Designing a minibinder against an Enterobacter hormaechei glycosyltransferase

The target is a glycosyltransferase from Enterobacter hormaechei, possibly just one domain of it: MKVVFSSNTAWYLYNFRKGTIKRFIEKEYEVVIIAPTDKYSYLLKELGCKINHLYIRSNSLNPVHDSVTLVHLLSLYIKIKPDIIYNFTPKINIYSSLVSYFFPRVKVINNIAGLGTAFINEGMKKFFNLLI

Our starting design is a 67-residue minibinder: MDLKEKFKVIMNYDEDEFYNILEERVKELEKKGEVSEEELIDEVSLVAAEYSEMMGEKLKHKIIIYL

Folding the sequences together gives this model.
């Protein structure tokens, strides 16, 4: 089973999801990282992950850069052929959700850092239903 | 612990079954001591993967959202 962990930084995955990644490796999942390369990419590789670089501009609202990221992510999914995708960070959640419509057998799990259950209301519930 | 108040999971299949599985897993962790939020997030992630495998095509192309 191939499981992708994707984020707009490898820093986030190593510093906040290292425990999760270790648990998946212990369960004998093949863990593949999709993120821009930084110094934490090597540390993730040492944990047993396969590393895939992603072109993404985290601080940009540029349609050209967004289009490049979408095409790049599509090509990575074709290459990797994941069974499950865990997305972390808002921009990745959106990009991966859009691309994943071309991969109907792939399970996509979007992780949204929340406001807590106290802030869930009818408007929020309708928004979440659109993402399914 | 009320898991539905800590996490919101959205899927187009039996969400209550998912929470029941998760609740049993958390109870086993609690036997070993206090469960940190990091450990709880780890368990939710693993159960989501295992539930996706178990359901296969029944859980088609699903988006699960945690808060």
């Amino acid at each position: 089973m191939k499981v992708v962990f994707s984020s707009n930084t490898a820093w986030y995955l190593y510093n906040f999801r290292k425990g999760t990644i270790k648990r998946f490796i212990e369960k004998e999942y093949e863990v593949v990282i999709i993120a821009p390369t930084d110094k934490y990419s090597y540390l993730l590789k040492e944990l047993g992950c396969k590393i895939n670089h992603l072109y993404i501009r985290s601080n940009s609202l540029n349609p050209v850069h967004d289009s490049v990221t979408l095409v790049h992510l599509l090509s990575l999914y074709i290459k990797i052929k994941p069974d499950i995708i865990y997305n972390f960070t808002p921009k990745i959640n959106i990009y991966s959700s859009l691309v994943s419509y071309f991969f109907p057998r792939v399970k996509v799990i979007n992780n949204i850092a929340g406001l807590g259950t106290a802030f869930i209301n009818e408007g929020m519930k309708k928004f979440f239903n659109l993402l399914i | 612990m009320d898991l539905k108040e800590k996490f919101k999971v959205i899927m187009n299949y039996d969400e209550d079954e998912f929470y029941n599985i998760l609740e049993e897993r958390v109870k086993e962790l609690e036997k070993k001591g206090e469960v940190s939020e990091e450990e709880l997030i780890d368990e939710v992630s693993l159960v989501a993967a295992e539930y996706s495998e178990m359901m296969g095509e029944k859980l088609k192309h699903k988006i699960i959202i945690y808060l």

Every structure and every change in binding we discuss comes from computation, and none from experiment.

Round one is p.Leu67Val, and predicted affinity holds steady. Leu67, at the binder's tip, only grazes target Ile112. Valine forms backbone hydrogen bonds with target Ile112 and Gly114, but these bring no clear advantage. The starting sequence remains our working design.

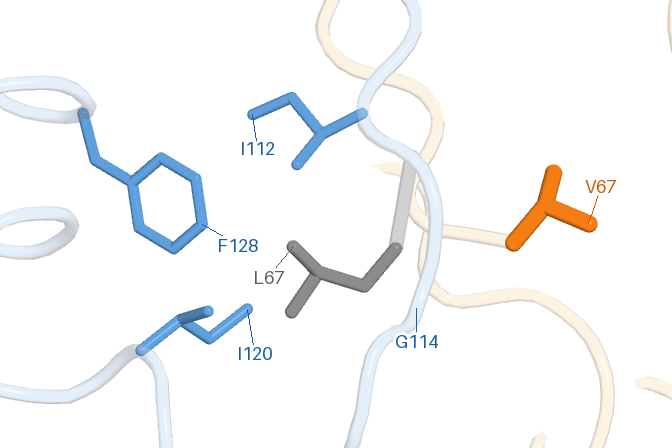
Here is p.Leu67Val near target Ile112 and Gly114, with the old side chain in gray, the new one in orange and target residues in blue. In every panel, a dashed line is a polar contact in that particular model; the text follows the consensus of the predictions, so the two can differ.

Round two, p.Asp42Met + p.Glu43Asp + p.Leu59Met + p.Lys62Arg, is predicted to be very harmful. In the binder's second helix, Asp42 hydrogen-bonds to target Thr20 and Glu43 forms a salt bridge with target Arg23. The backbone of loop residue Leu59 bonds to target Lys107, while Lys62, in the second strand, skims target Val108. The variant cannot be placed reliably on the target. Removing one acid and shortening its neighbor may undo a polar anchor, though we cannot separate the four substitutions.

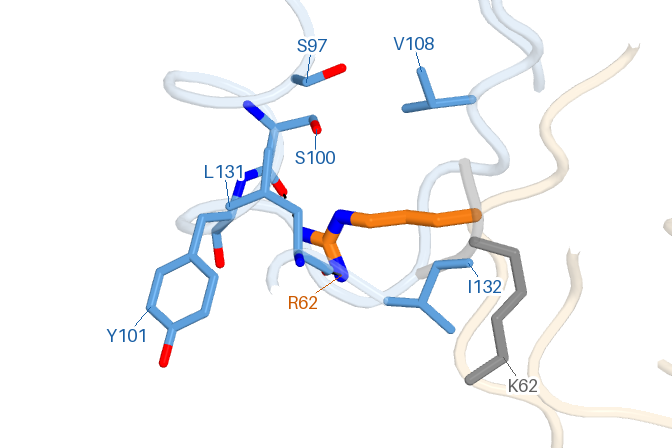
The p.Lys62Arg substitution is shown with target Ser97, Val108 and Ile132.

In round three we have p.Met11Ser + p.Glu38Asp + p.Ala49Lys + p.Ile65Pro, and predicted affinity falls steeply. Again no dependable complex emerges. Binder Met11, in the first strand, and Glu38, in the second helix, have no lasting contacts to lose. But Ala49, in that same helix, nestles against target Phe24 and Tyr86, where a long, charged lysine may not fit. And proline at binder position 65, near target Asn110 and Ile112, removes a backbone hydrogen-bond donor from the second strand. Either could be responsible.

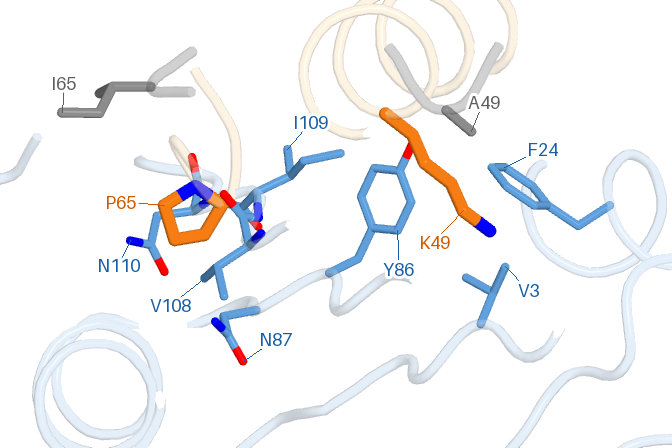
Laid onto the earlier pose, p.Ala49Lys + p.Ile65Pro appear with target Phe24, Tyr86, Ile109 and Asn110.

Round four, p.Asn20Asp, is predicted to be harmless. Neither residue engages the target from this spot in the binder's first helix, which probably explains why the added charge matters so little. We keep the starting design.

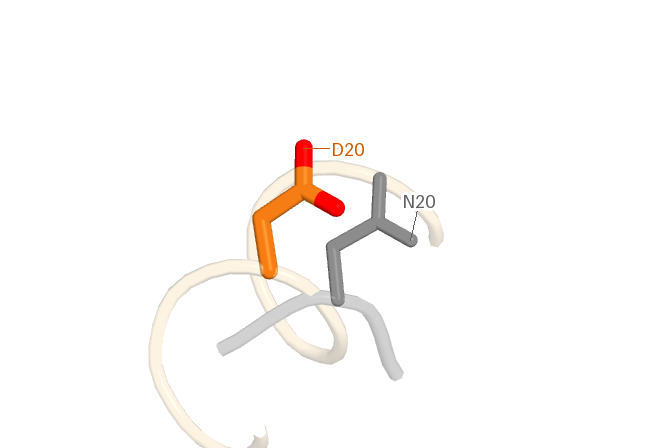
This view of p.Asn20Asp has no target residue close enough to draw.

For round five, p.His61Trp + p.Ile63Tyr + p.Tyr66Met + p.Leu67Trp, predicted affinity is essentially unchanged. Along the binder's second strand, Trp61 gives up histidine's contacts with target Ser100 and Pro104. The other three deepen previously faint contacts: Tyr63 reaches target Val108, Leu131 and Ile132, Met66 pairs its backbone with target Asn110 and Ile112, and Trp67 meets target Thr117, Ile120 and Lys125. Elsewhere, binder Gly56 loses its bond to target Lys107. Gains and losses may cancel, and we carry none of this forward.

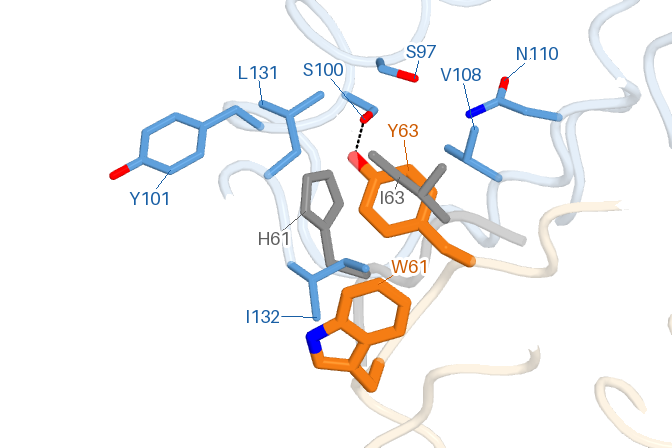
We see p.Ile63Tyr + p.His61Trp beside target Ser100, Val108, Leu131 and Ile132.

Round six brings p.Met11Ala, which performs on a par with the working design in silico. Neither side chain holds on to the target from the binder's first strand. Binder Lys62 picks up contacts with target Ser100 and Leu131, to no evident benefit, and Met11 stays.

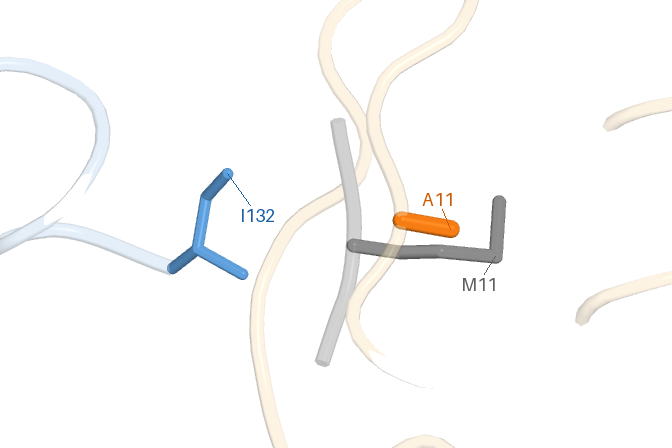
The p.Met11Ala substitution is drawn with target Ile132.

Round seven, p.Tyr66Phe, is predicted to strengthen binding. Tyrosine, late in the binder's second strand, only brushes target Ile112, whereas phenylalanine settles among target Ile112, Ile120 and Phe128. These are all nonpolar, so a ring without a hydroxyl is plausibly easier to bury there. This becomes the working design.

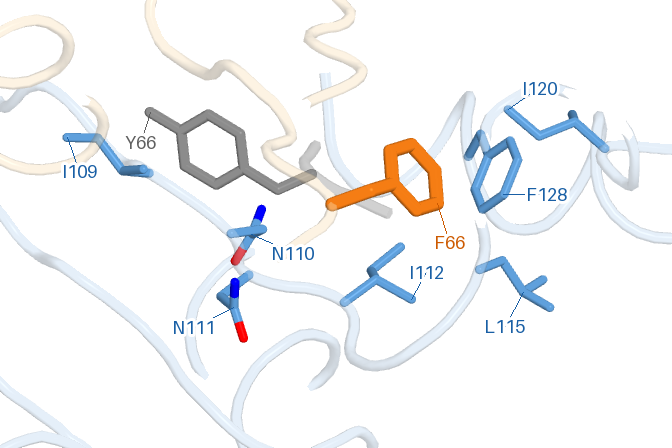
Here p.Tyr66Phe appears among target Ile112, Ile120 and Phe128.

With round eight, p.Glu5Asp + p.Leu46Val + p.Ser52Gln + p.Lys62Arg, predicted affinity falls. Asp5, in a binder loop, comes just within reach of target Thr117. In the second helix, Val46 retains target Arg23 and Phe24 and adds Lys27, while Gln52 extends from target Lys107 to Val108 and Ile109. Arg62 trades lysine's contact with target Leu131 for Tyr101. The contacts do not explain the decline, and we drop all four.

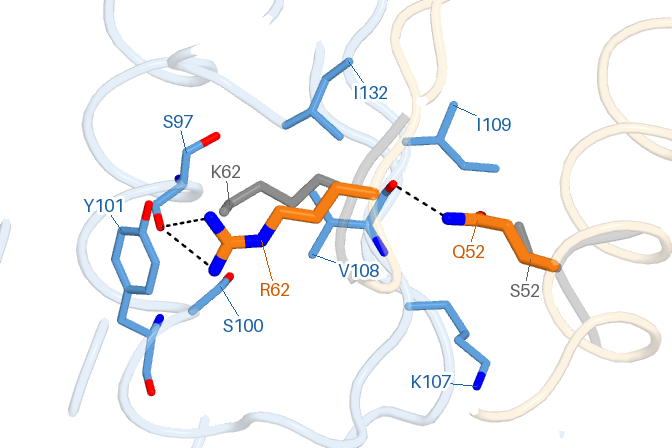
The pair p.Lys62Arg + p.Ser52Gln is shown with target Tyr101, Lys107, Val108 and Ile109.

Round nine is p.Ile65Phe, and it underperforms in silico. Binder Ile65 rests against target Ile109 while its backbone pairs with target Asn110 and Ile112. Phenylalanine preserves all this and adds target Asn111. Perhaps isoleucine's compact, branched shape, which favors strands, suits the site better than a ring.

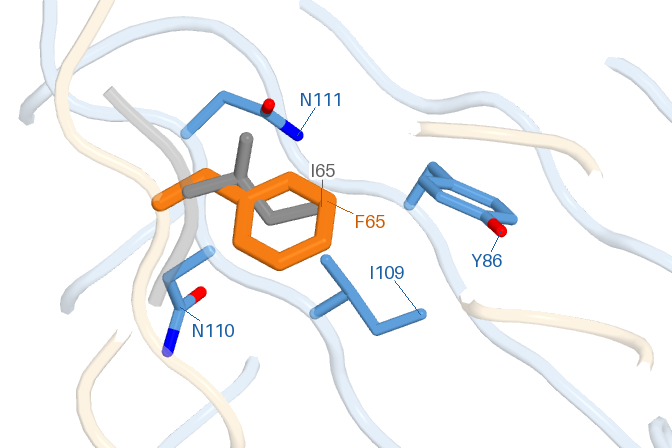
This is p.Ile65Phe next to target Ile109, Asn110 and Asn111.

In round ten, p.Gly56Tyr is predicted to weaken binding severely. Gly56 lies in the loop after the binder's second helix, its backbone bonded to target Lys107. With tyrosine, the complex has no trustworthy arrangement. Glycine can adopt backbone angles that other residues resist, and this loop may need that freedom, or simply lack room for a ring.

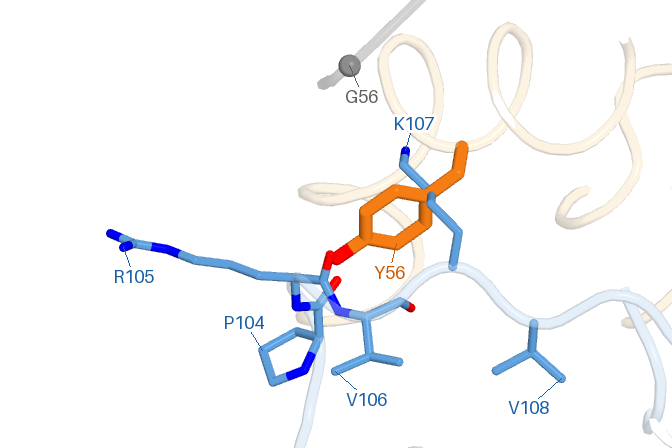
Laid onto the earlier pose, p.Gly56Tyr is shown with target Pro104 through Val108.

Round eleven tries p.Ile65Met, and predicted affinity drops. Methionine keeps the contact with target Ile109 and the backbone pairing, so the local contacts offer no explanation. Like phenylalanine, however, it lacks isoleucine's branch next to the backbone, which may help hold the strand in shape.

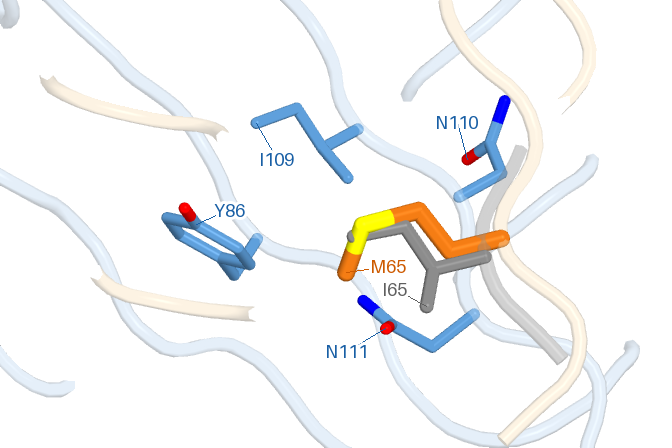
The p.Ile65Met substitution sits beside target Ile109, Asn110 and Asn111.

Round twelve, p.Ile64Met, is predicted to be harmful. From the second strand, binder Ile64 fits among target Ile112, Phe128, Leu131 and Ile132. Methionine loses Leu131, suggesting that its flexible chain fills this hydrophobic patch less well. Ile64 stays.

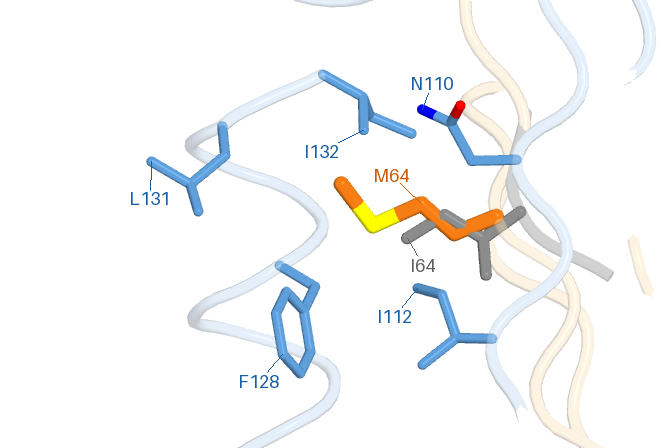
We see p.Ile64Met among target Ile112, Phe128, Leu131 and Ile132.

Round thirteen makes p.His61Tyr, which underperforms the working design in silico. Binder His61 hydrogen-bonds to the backbone of target Val106. Tyrosine gives that up to lean on target Pro104 and Lys107, although the backbone pairing with target Val108 survives. In this pose, the lost bond may be worth more than the added bulk.

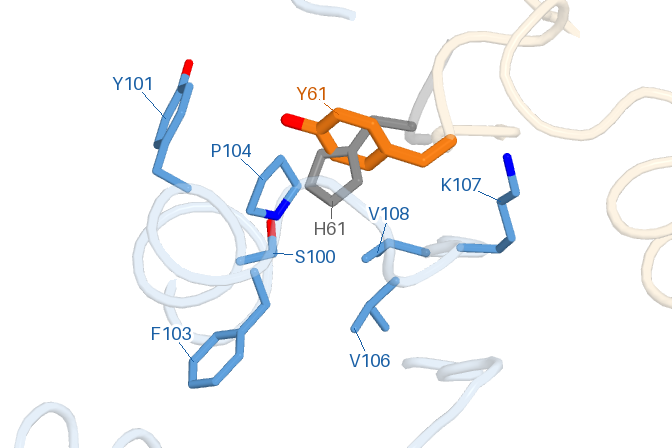
Here is p.His61Tyr with target Pro104, Val106, Lys107 and Val108.

For round fourteen, p.Leu67Asn, the prediction is weaker binding. The binder's terminal residue keeps its backbone bonds to target Ile112 and Gly114 but loses leucine's contact with target Asn111. Since valine was tolerated earlier, this position may prefer a nonpolar side chain.

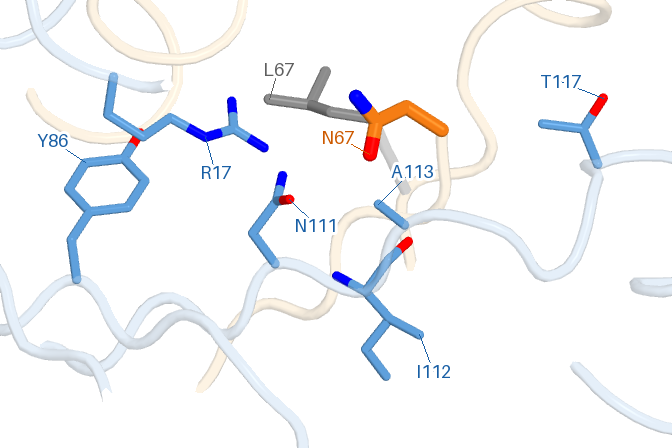
The p.Leu67Asn substitution is drawn near target Asn111 and Ile112.

In round fifteen, p.Glu50Val lowers predicted affinity. Glu50, in the binder's second helix, lies at the fringe of target Lys27 and Tyr29, and valine only just reaches Tyr29. Binder Glu53 also loses its hydrogen bond to that tyrosine. Losing an acid near a lysine could matter, as could valine's poor fit to helices. Our working design still carries only p.Tyr66Phe.

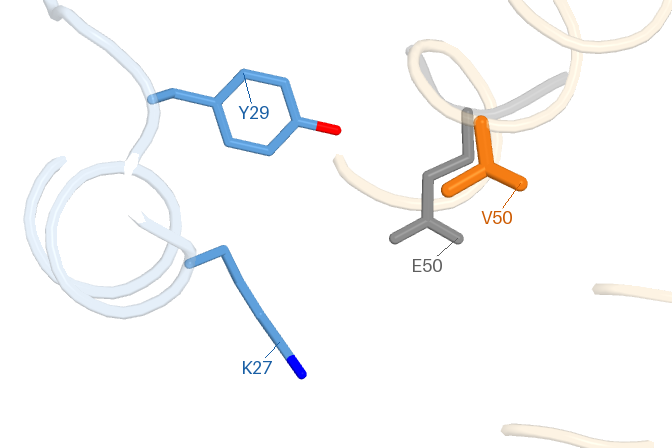
This view shows p.Glu50Val with target Lys27 and Tyr29.

Round sixteen is p.Lys62Ile, and predicted affinity rises. Binder Lys62 lies across target Ser97, Val108, Leu131 and Ile132. With isoleucine the pose shifts, and position 62 pairs its backbone with target Val108 and Asn110. Binder Ile63 gives up its pairing with Val108, while binder Lys60 gains bonds to the backbone of target Ser100 and Phe103. The second strand appears to slip by one residue, perhaps helped by isoleucine's liking for strands, so its side chains now meet different neighbors. We adopt the substitution.

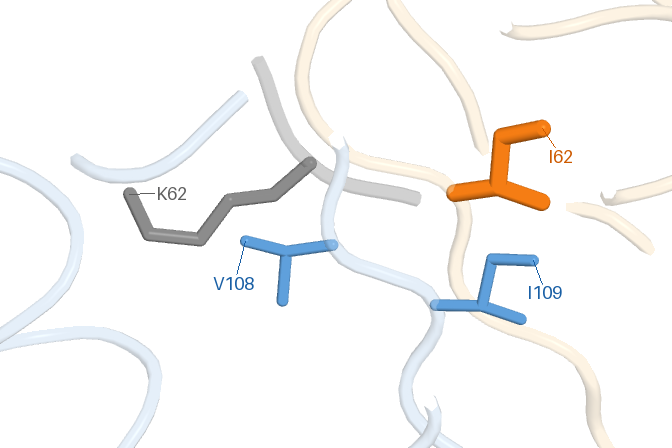
With the old binder laid onto the new pose, p.Lys62Ile appears beside target Val108 and Ile109.

Round seventeen, p.Met11Leu, leaves predicted affinity about where it is. Binder Met11 now grazes target Ile132, and leucine makes no persistent contact. As with alanine, this side chain seems to count for little, and we keep methionine.

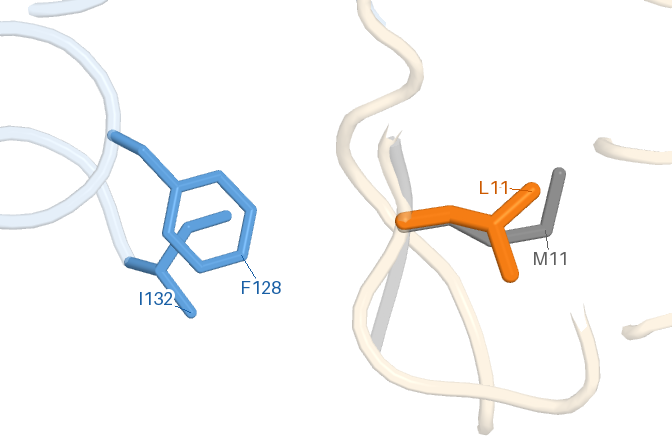
The p.Met11Leu substitution is shown with target Phe128 and Ile132.

Round eighteen, p.Ser45Gln + p.His61Tyr + p.Ile63Val + p.Leu67Pro, outperforms the working design in silico. From the binder's second helix, Gln45 keeps serine's contacts with target Phe24 and Tyr86, reaches target Thr20 and hydrogen-bonds to target Asn111. Binder His61 now faces target Val108 and Leu131; tyrosine instead spans Val108, Phe128, Asn129 and Ile132 and hydrogen-bonds to Asn129. Val63 keeps target Ile112 and Phe128, exchanging Ile132 for Asn110, and Pro67 remains peripheral, near target Gly114 and Leu115. Notice that p.His61Tyr was predicted to be harmful in the earlier pose. Its new surroundings may suit it, but no single substitution can claim the credit. We keep all four.

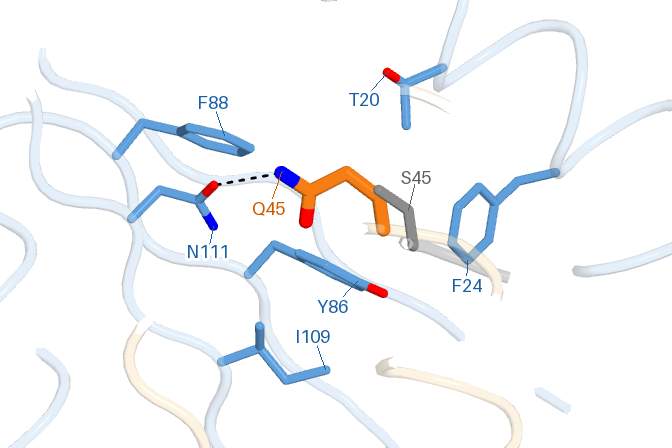
Here p.Ser45Gln is shown with target Thr20, Phe24, Tyr86 and Asn111.

That gives us the best design overall, carrying p.Ser45Gln + p.His61Tyr + p.Lys62Ile + p.Ile63Val + p.Tyr66Phe + p.Leu67Pro. It is predicted to bind far more strongly than the start, with a confidently modelled interface.

Its sequence is: MDLKEKFKVIMNYDEDEFYNILEERVKELEKKGEVSEEELIDEVQLVAAEYSEMMGEKLKYIVIIFP

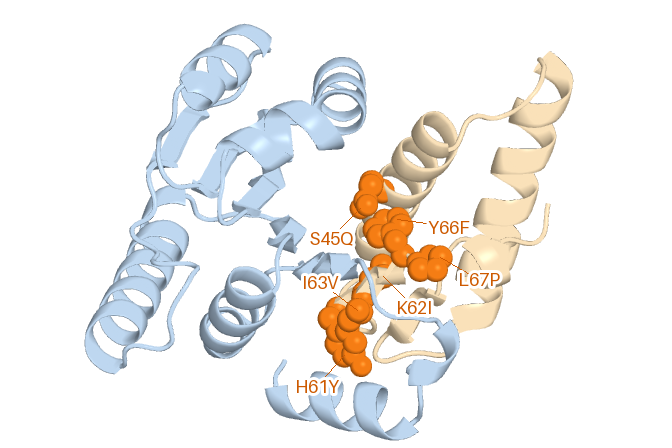
The whole final complex has the target in pale blue, the binder in pale orange and the side chains that differ from the start as orange spheres.

So what does this target want? The predictions favor a binder strand that pairs, through positions 60, 62, 64 and 66, with the target backbone from Val108 to Gly114. They favor branched, nonpolar side chains at binder positions 62 to 65, against target Ile109, Ile112, Ile120 and Phe128, and accommodate tyrosine at 61. Phenylalanine is preferred to tyrosine at 66, though that comparison predates the shift in pose.

Alongside the strand, the favored helix presents acids at binder positions 42 and 43 to target Thr20 and Arg23, and Gln45, Leu46 and a small Ala49 to the surface around target Phe24 and Tyr86. The following loop holds target Lys107 through its backbone, and binder Ile10 and Glu15 add nonpolar contact and a salt bridge around target Lys125. Side chains at binder positions 11 and 20 appear forgiving.

The predictions argue most strongly against bulk at binder Gly56, and warrant caution with combinations that disturb the helix's acids, enlarge Ala49 or put proline within the paired strand. In the earlier pose they also disfavor methionine at 64 or 65, phenylalanine at 65, valine at 50 and asparagine at 67. Each preference is best rechecked whenever the strand moves.